# Side-chain swaps in a minibinder for a thioredoxin domain-containing protein

The target is a thioredoxin domain-containing protein from Eubacteriales.

Target sequence: MPITVTNQNFSRIIFSGPNPVLLYFSSPENEISRRQDTILRLFAHEHPEIVIGRINTRKEPSLAAMYGIETIPSIKIFKNGKCTATAAGLQDKPQISRLLIQ

Starting binder: MNLDVDMTGLTEENRQLIRDLIDDYREFKARHPGEGPTPAEFLAAVRAYIAALVRENRRAARRARQ

Backbone model:
């Protein structure tokens, strides 16, 4: 199950440990973001070892700005607190898997 | 290492968020030397975050005056 990420828990999630962190930037008003959310909920069920966080860009515009997010949905992968991959637009499960191995 | 940042314009709540973020990074680097973002990369991201927080505060303050 994806974790809701806000200003209040962001740093703890990013620096949480050795497991990869996938953050996705979305808005419930955006249809493509809702499709991405569905895919990532299924992906999270299949991959409990991956920390998956959802950032609502309307509620947390500062987090989106921090990482230069210009479009939604977008995904950023973090390993050991460092961004290792970024993808804009809808990503299916094979695409997400490829981002994680980078 | 020097992780000082200019917090001008932040609310006290947001200053505490930034202090906590820096502390988490310090703890991470102490436990994982040579891994993660360099101090320069980290500070660049923090400065972008501060700028965004200050902008959002100013927008909220303008709306409240209406």
């Amino acid at each position: 199950m994806p974790i809701t990420v806000t200003n209040q828990n962001f740093s703890r999630i990013i620096f949480s440990g050795p497991n990869p962190v996938l953050l996705y930037f979305s808005s419930p008003e955006n249809e493509i973001s809702r499709r991405q959310d569905t895919i990532l909920r299924l992906f999270a069920h299949e991959h409990p070892e991956i920390v998956i966080g959802r950032i609502n860009t309307r509620k947390e515009p500062s987090l989106a700005a921090m990482y230069g997010i210009e479009t939604i949905p977008s995904i950023k992968i973090f390993k050991n607190g460092k961004c290792t991959a970024t993808a804009a637009g809808l990503q299916d499960k094979p695409q997400i898997s490829r981002l994680l191995i980078q | 290492m020097n992780l000082d940042v200019d917090m001008t314009g932040l609310t006290e709540e947001n200053r505490q968020l930034i202090r906590d973020l820096i502390d988490d990074y310090r703890e991470f680097k102490a436990r994982h030397p040579g891994e993660g973002p360099t101090p320069a990369e980290f500070l660049a991201a923090v400065r972008a975050y501060i700028a965004a927080l200050v902008r959002e505060n100013r927008r909220a303050a303008r709306r409240a005056r209406q």

All structures and binding effects described here are computed, not measured.

## Y25H/P37D/A52L

The starting binder serves as the template, the best design so far. Its Tyr25 rests against target Phe15, its loop residue Pro37 meets Gly81 and Lys82, and its Ala52 makes a backbone hydrogen bond to Ser62.

Introduced into the template, Y25H/P37D/A52L produces a large predicted loss in binding. The mutant has no reliable placement on the target. A smaller ring, a looser loop or crowding near target Ser62 could each contribute.

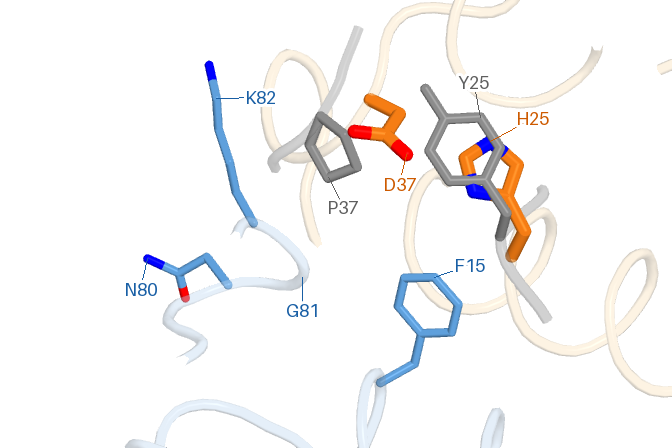
P37D and Y25H near target Phe15, Asn80, Gly81 and Lys82, with old side chains gray, new ones orange and target residues blue. Here and below, any dashes link polar atoms that lie close in one sampled model; some don't hold up in repeat predictions, and the text doesn't count them.

## L53I

Leu53, on the binder's second helix, lies against target Ser62.

Under L53I, predicted binding is worse. Isoleucine only grazes Ser62. It matches leucine in size and hydrophobicity but branches nearer the backbone, so shape and reach probably matter here.

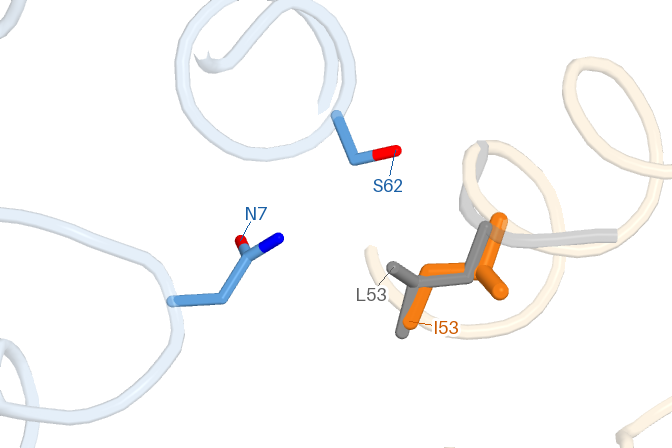
L53I beside target Asn7 and Ser62.

## L17T/E35L/L53H

Binder Leu17, on the first helix, touches target Asn7 and Gln8. Glu35, in the loop, touches Asn80, and Leu53 meets Ser62.

The takeaway for L17T/E35L/L53H is that modelled binding deteriorates. Thr17 keeps only Asn7, Leu35 stays against Asn80, and His53 adds a hydrogen bond to Ser62. Binder Leu21 also reaches target Phe10, and the backbone of binder Gly36 bonds to that of Asn80. These gains may not repay the removal of nonpolar surface at 17 and 53.

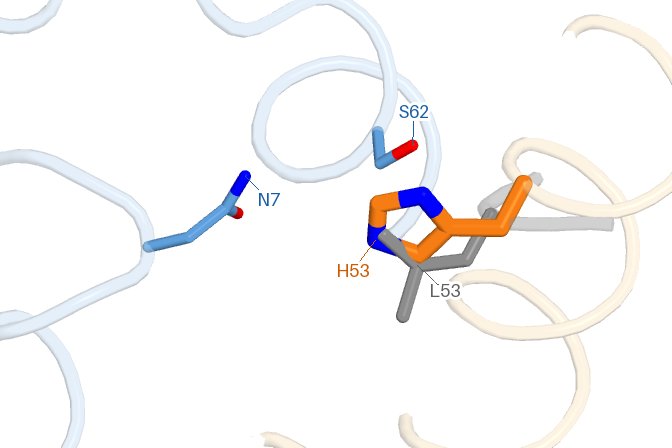
L53H beside target Asn7 and Ser62.

## F28T/Y49D/L53Q

Binder Phe28 contacts target Phe15 and Asn80, and Leu53 contacts Ser62. Binder Tyr49 hydrogen-bonds to Asn7 while covering Ser62, Leu63 and Met66.

Owing to F28T/Y49D/L53Q, the complex is predicted to weaken sharply. No dependable binding arrangement emerges. Trading large hydrophobic side chains for polar ones on both helices probably strips away too much buried surface.

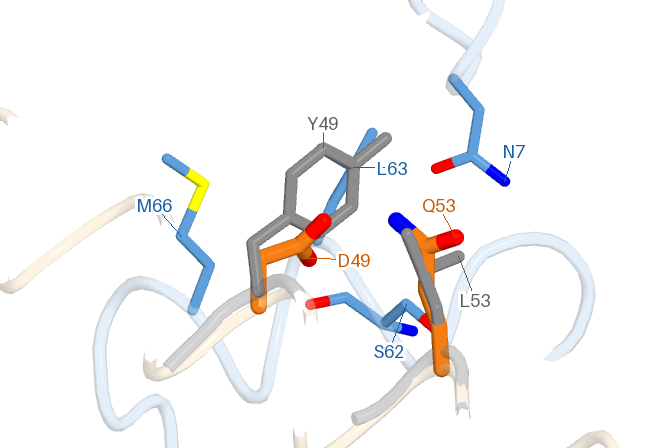
Y49D and L53Q, overlaid on the template's pose, with target Asn7, Ser62, Leu63 and Met66.

## L21E/V46A/L53Q

Binder Leu21 sits against target Ser11, Val46 brushes Met66, and Leu53 meets Ser62.

Introduced together, these swaps produce a steep drop in expected binding. The mutant's position is uncertain. Glutamate at 21 would bring a charge into a partly nonpolar area, though the other two swaps could matter as much.

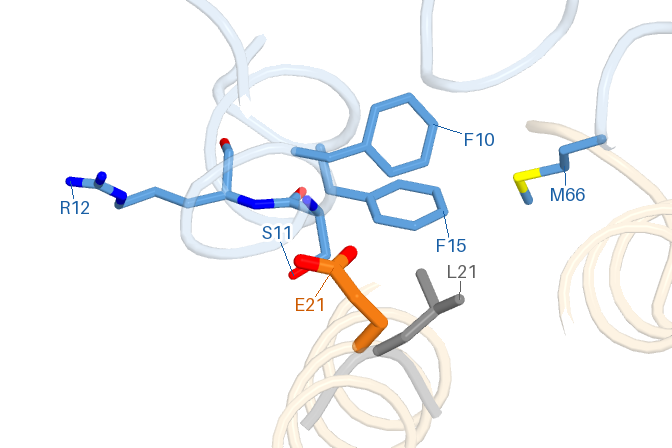
L21E, superimposed on the template's pose, among target Phe10, Ser11, Arg12, Phe15 and Met66.

## E35L/E41K/R55M

Binder Glu35 touches target Asn80, Glu41 forms a salt bridge with Lys82, and Arg55 skims Ala65.

Under E35L/E41K/R55M, computed binding is much worse. Leu35 retains Asn80, but neither Lys41 nor Met55 holds a lasting contact, and binder Pro37 leaves Gly81 and Lys82. The charge reversal is the likeliest cause, since it replaces attraction to target Lys82 with repulsion.

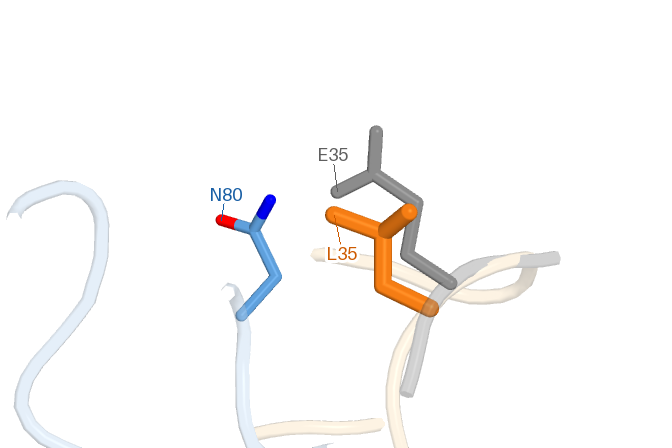
E35L next to target Asn80.

## L21T/F28L/A52S

Binder Leu21 meets target Ser11, Phe28 meets Phe15 and Asn80, and Ala52 bonds through its backbone to Ser62.

The takeaway here is that predicted binding deteriorates badly. The model cannot place the mutant with confidence. Shortening residue 21 and removing the ring at 28 plausibly leave the first helix with too little grip.

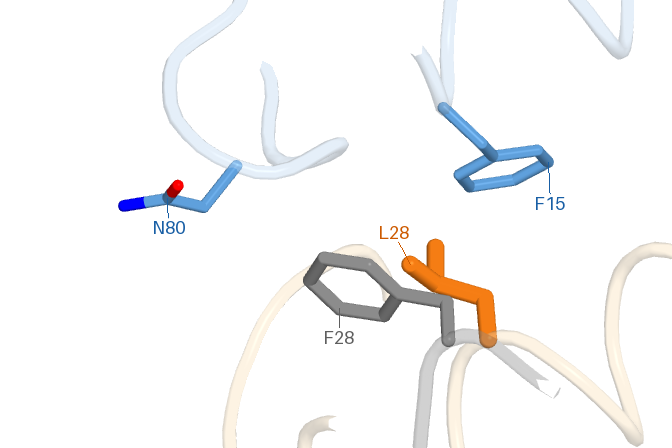
F28L beside target Phe15 and Asn80.

## F28H/P37F/E56Q

Binder Phe28 lies against target Phe15 and Asn80, Pro37 against Gly81 and Lys82, and Glu56 against Pro61.

Owing to F28H/P37F/E56Q, the modelled complex weakens greatly. There is no trustworthy pose from which to read contacts. Phenylalanine at 37 adds bulk and removes proline's backbone restraint, which could disturb the loop, but this mutant cannot separate the three effects.

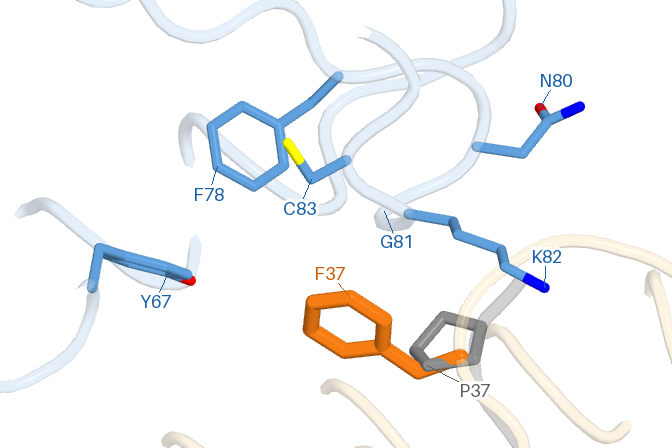
P37F, overlaid on the template's pose, near target Tyr67, Phe78, Asn80, Gly81, Lys82 and Cys83.

## F28H

This mutant changes only binder Phe28, which touches target Phe15 and Asn80.

Introduced alone, F28H produces a predicted gain in binding, and the mutant becomes the template. His28 keeps both contacts and adds a hydrogen bond to Asn80. A flat ring with polar nitrogens seems well suited to a spot between an aromatic side chain and an asparagine. The previous loss therefore probably involves P37F, E56Q or both.

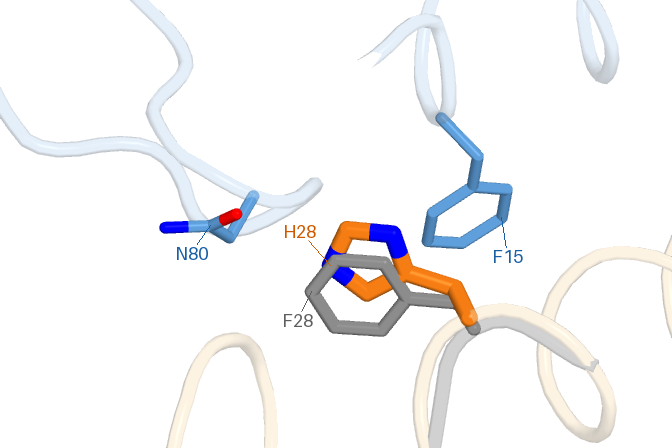
F28H with target Phe15 and Asn80.

## D24A/H28R/Y49Q

Binder Asp24 hydrogen-bonds to target Ser11. His28 touches Phe15 and bonds to Asn80, while Tyr49 bonds to Asn7 and covers Ser62, Leu63 and Met66.

Under D24A/H28R/Y49Q, expected binding is far worse. The mutant finds no convincing position. Alanine has no side-chain hydrogen bond to offer, and flexible arginine and glutamine may be poor substitutes for rigid rings.

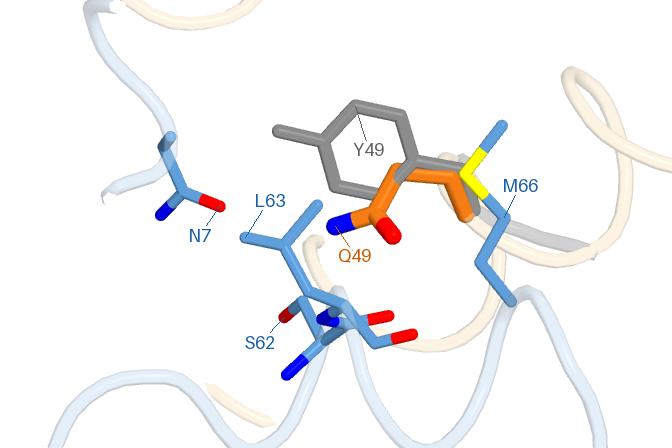
Y49Q, placed in the template's pose, with target Asn7, Ser62, Leu63 and Met66.

## D20L/L21T/H28D

Binder Asp20 grazes target Ser11, Leu21 rests on the same residue, and His28 engages Phe15 and Asn80.

The takeaway for D20L/L21T/H28D is that computed binding deteriorates heavily. The binder docks differently: Leu20 meets Phe15 and Gly81, Thr21 touches Met66 and hydrogen-bonds to Tyr67, and Asp28 has no persistent partner. The new contacts apparently fail to replace those of the former arrangement.

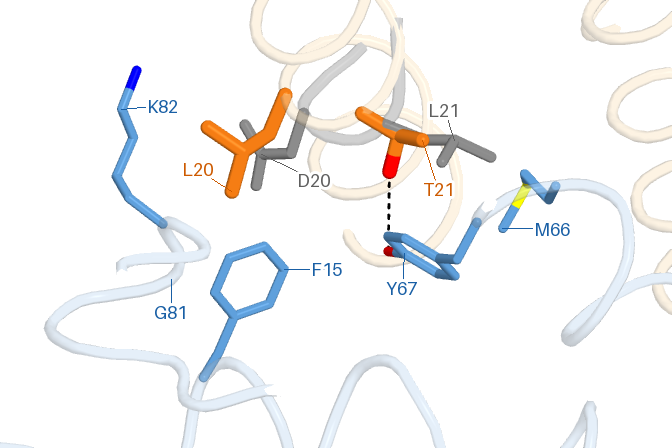
L21T and D20L with target Phe15, Met66, Tyr67, Gly81 and Lys82, the old binder overlaid on the new pose.

## Y49N

Binder Tyr49 spans target Ser62, Leu63 and Met66 and hydrogen-bonds to Asn7.

Owing to Y49N alone, the complex is predicted to weaken drastically. The binder no longer has a well-defined position. Asparagine can form hydrogen bonds but lacks tyrosine's reach and broad face, which suggests that the ring anchors the second helix. The earlier mutants carrying aspartate or glutamine here fit that reading.

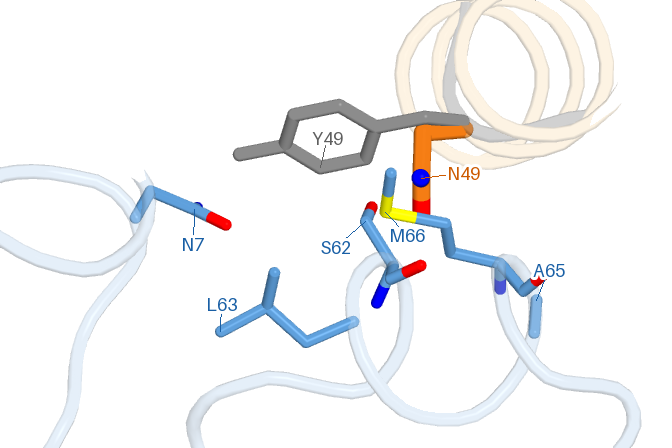
Y49N, set into the template's pose, with target Asn7, Ser62, Leu63, Ala65 and Met66.

## L17M/D20E/E56S

Binder Leu17 contacts target Asn7 and Gln8, Asp20 brushes Ser11, and Glu56 lies against Pro61.

Introduced into the template, L17M/D20E/E56S produces a large loss in modelled binding. No credible pose results. Serine may be too short to reach target Pro61, but the other swaps are conservative, and the known contacts do not explain so large an effect.

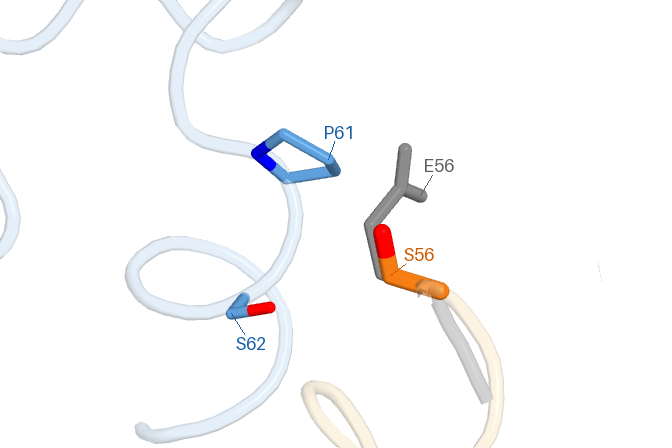
E56S, overlaid on the template's pose, near target Pro61 and Ser62.

## N14Q/D24E/E56F

Binder Asn14 has no regular partner on the target. Asp24 hydrogen-bonds to Ser11, and Glu56 touches Pro61.

Under N14Q/D24E/E56F, predicted binding is better, and this mutant, still carrying His28, becomes the template. Gln14 hydrogen-bonds to Ser62. Glu24 gives up the bond to Ser11 but lies along Ser11, Arg12 and Phe15, and Phe56 covers Pro61 and Ala65.

The interface also shifts: binder Leu17 trades Gln8 for Phe10, Leu63 and Met66, while Pro37 eases away from Gly81 and Lys82. Longer reach at 14 and 24 and a nonpolar ring at 56 could all help, so no single swap earns the credit.

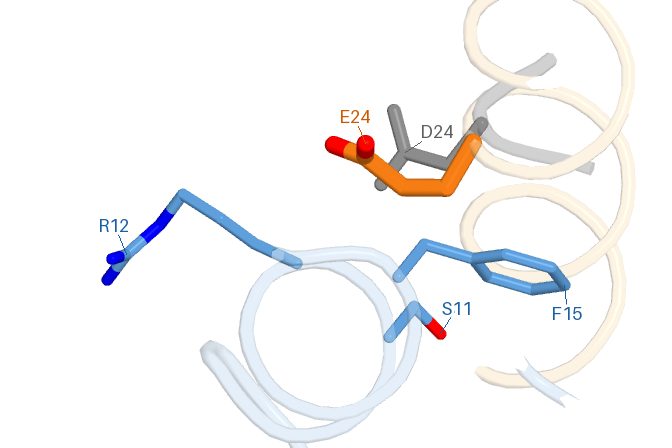
D24E alongside target Ser11, Arg12 and Phe15.

## P37Q

In this template, binder Pro37 only skims target Asn80, Gly81 and Lys82.

The takeaway for P37Q is that expected binding deteriorates severely. The mutant cannot be reliably docked. Such light contacts hardly account for this, so proline may instead shape the loop between the binder's helices. That would also fit the mutants with aspartate or phenylalanine here.

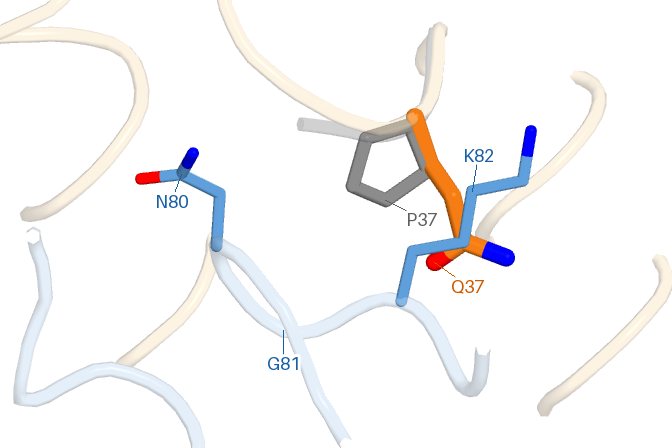
P37Q, superimposed on the template's pose, near target Asn80, Gly81 and Lys82.

## F42Y

Binder Phe42, on the second helix, rests against target Phe15.

Owing to F42Y, the computed complex weakens dramatically. Its geometry becomes uncertain, although the only addition is a hydroxyl. That group may lack room or a hydrogen-bond partner, either at the interface or within the binder.

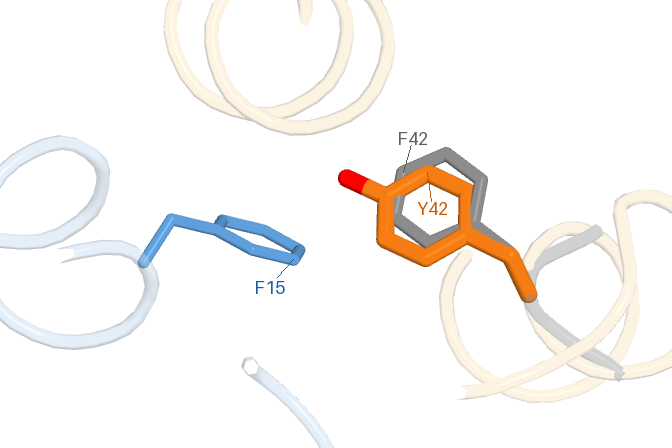
F42Y, placed in the template's pose, beside target Phe15.

## E41N

Binder Glu41 forms the salt bridge with target Lys82.

Introduced by itself, E41N produces a major predicted loss in binding. The mutant settles into no dependable pose. Asparagine is shorter and neutral, so it cannot reproduce the ion pair. Together with the earlier mutant containing E41K, this points to a need for negative charge here.

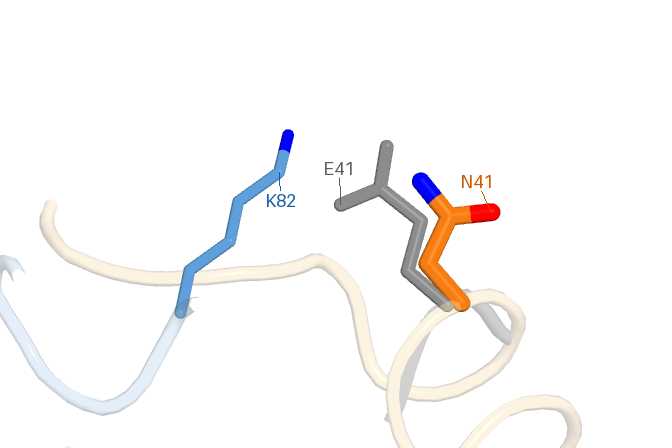
E41N, overlaid on the template's pose, with target Lys82.

## Q14H/Y49M/A52L

Binder Gln14 hydrogen-bonds to target Ser62. In the current template, Tyr49 lies against Met66 and Tyr67 and bonds to the latter, while Ala52 touches Met66.

Under Q14H/Y49M/A52L, modelled binding is far worse. The mutant's placement is unresolved. Methionine offers neither ring nor hydroxyl, leucine may crowd target Met66, and histidine may miss Ser62, but their shares are unknown.

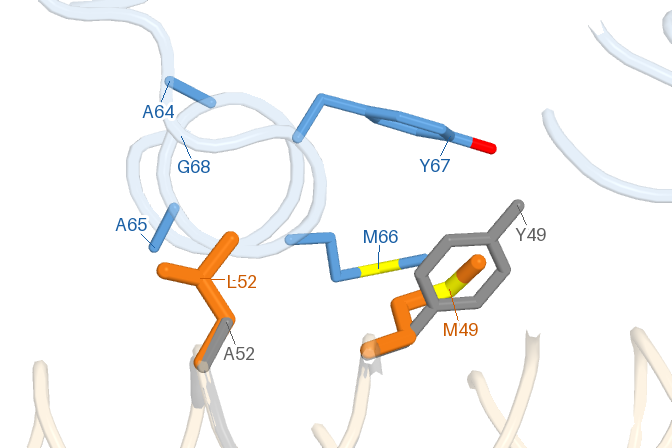
Y49M and A52L, set into the template's pose, with target Ala64, Ala65, Met66, Tyr67 and Gly68.

## The best design and what the target wants

The best design carries N14Q/D24E/F28H/E56F. It is predicted to bind far better than the starting binder, with a confidently modelled interface.

Final binder: MNLDVDMTGLTEEQRQLIRDLIDEYREHKARHPGEGPTPAEFLAAVRAYIAALVRFNRRAARRARQ

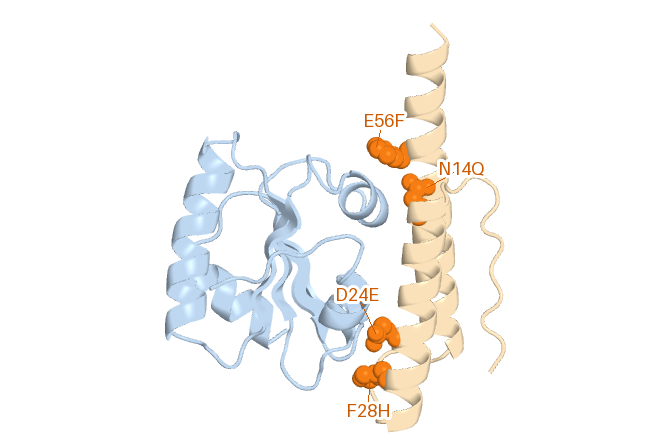
The final complex, with the target pale blue, the binder pale orange and side chains that differ from the start shown as orange spheres.

The predictions favor surrounding target Phe15 with binder Leu21, Tyr25, His28 and Phe42, with histidine also bonding to Asn80. Around target Ser62, Met66 and Tyr67, they favor a large aromatic Tyr49, supported by Leu17, Leu53 and a small Ala52. Acidic Glu41 pairs with target Lys82, and Pro37 probably holds the loop in shape. Gln14, Glu24 and Phe56 extend the interface toward target Ser62, Arg12 and Ala65, respectively, and are supported only as a set.

Single swaps give the clearest warnings: the predictions disfavor isoleucine at 53, a small polar residue at 49, a hydroxyl at 42, glutamine at 37 and loss of the acid at 41. Polar replacements for Leu21 also fare poorly, though only in combination with other swaps. Binder Glu13 remains untested; it hydrogen-bonds to target Asn7 but sits close to the like charge of Glu60.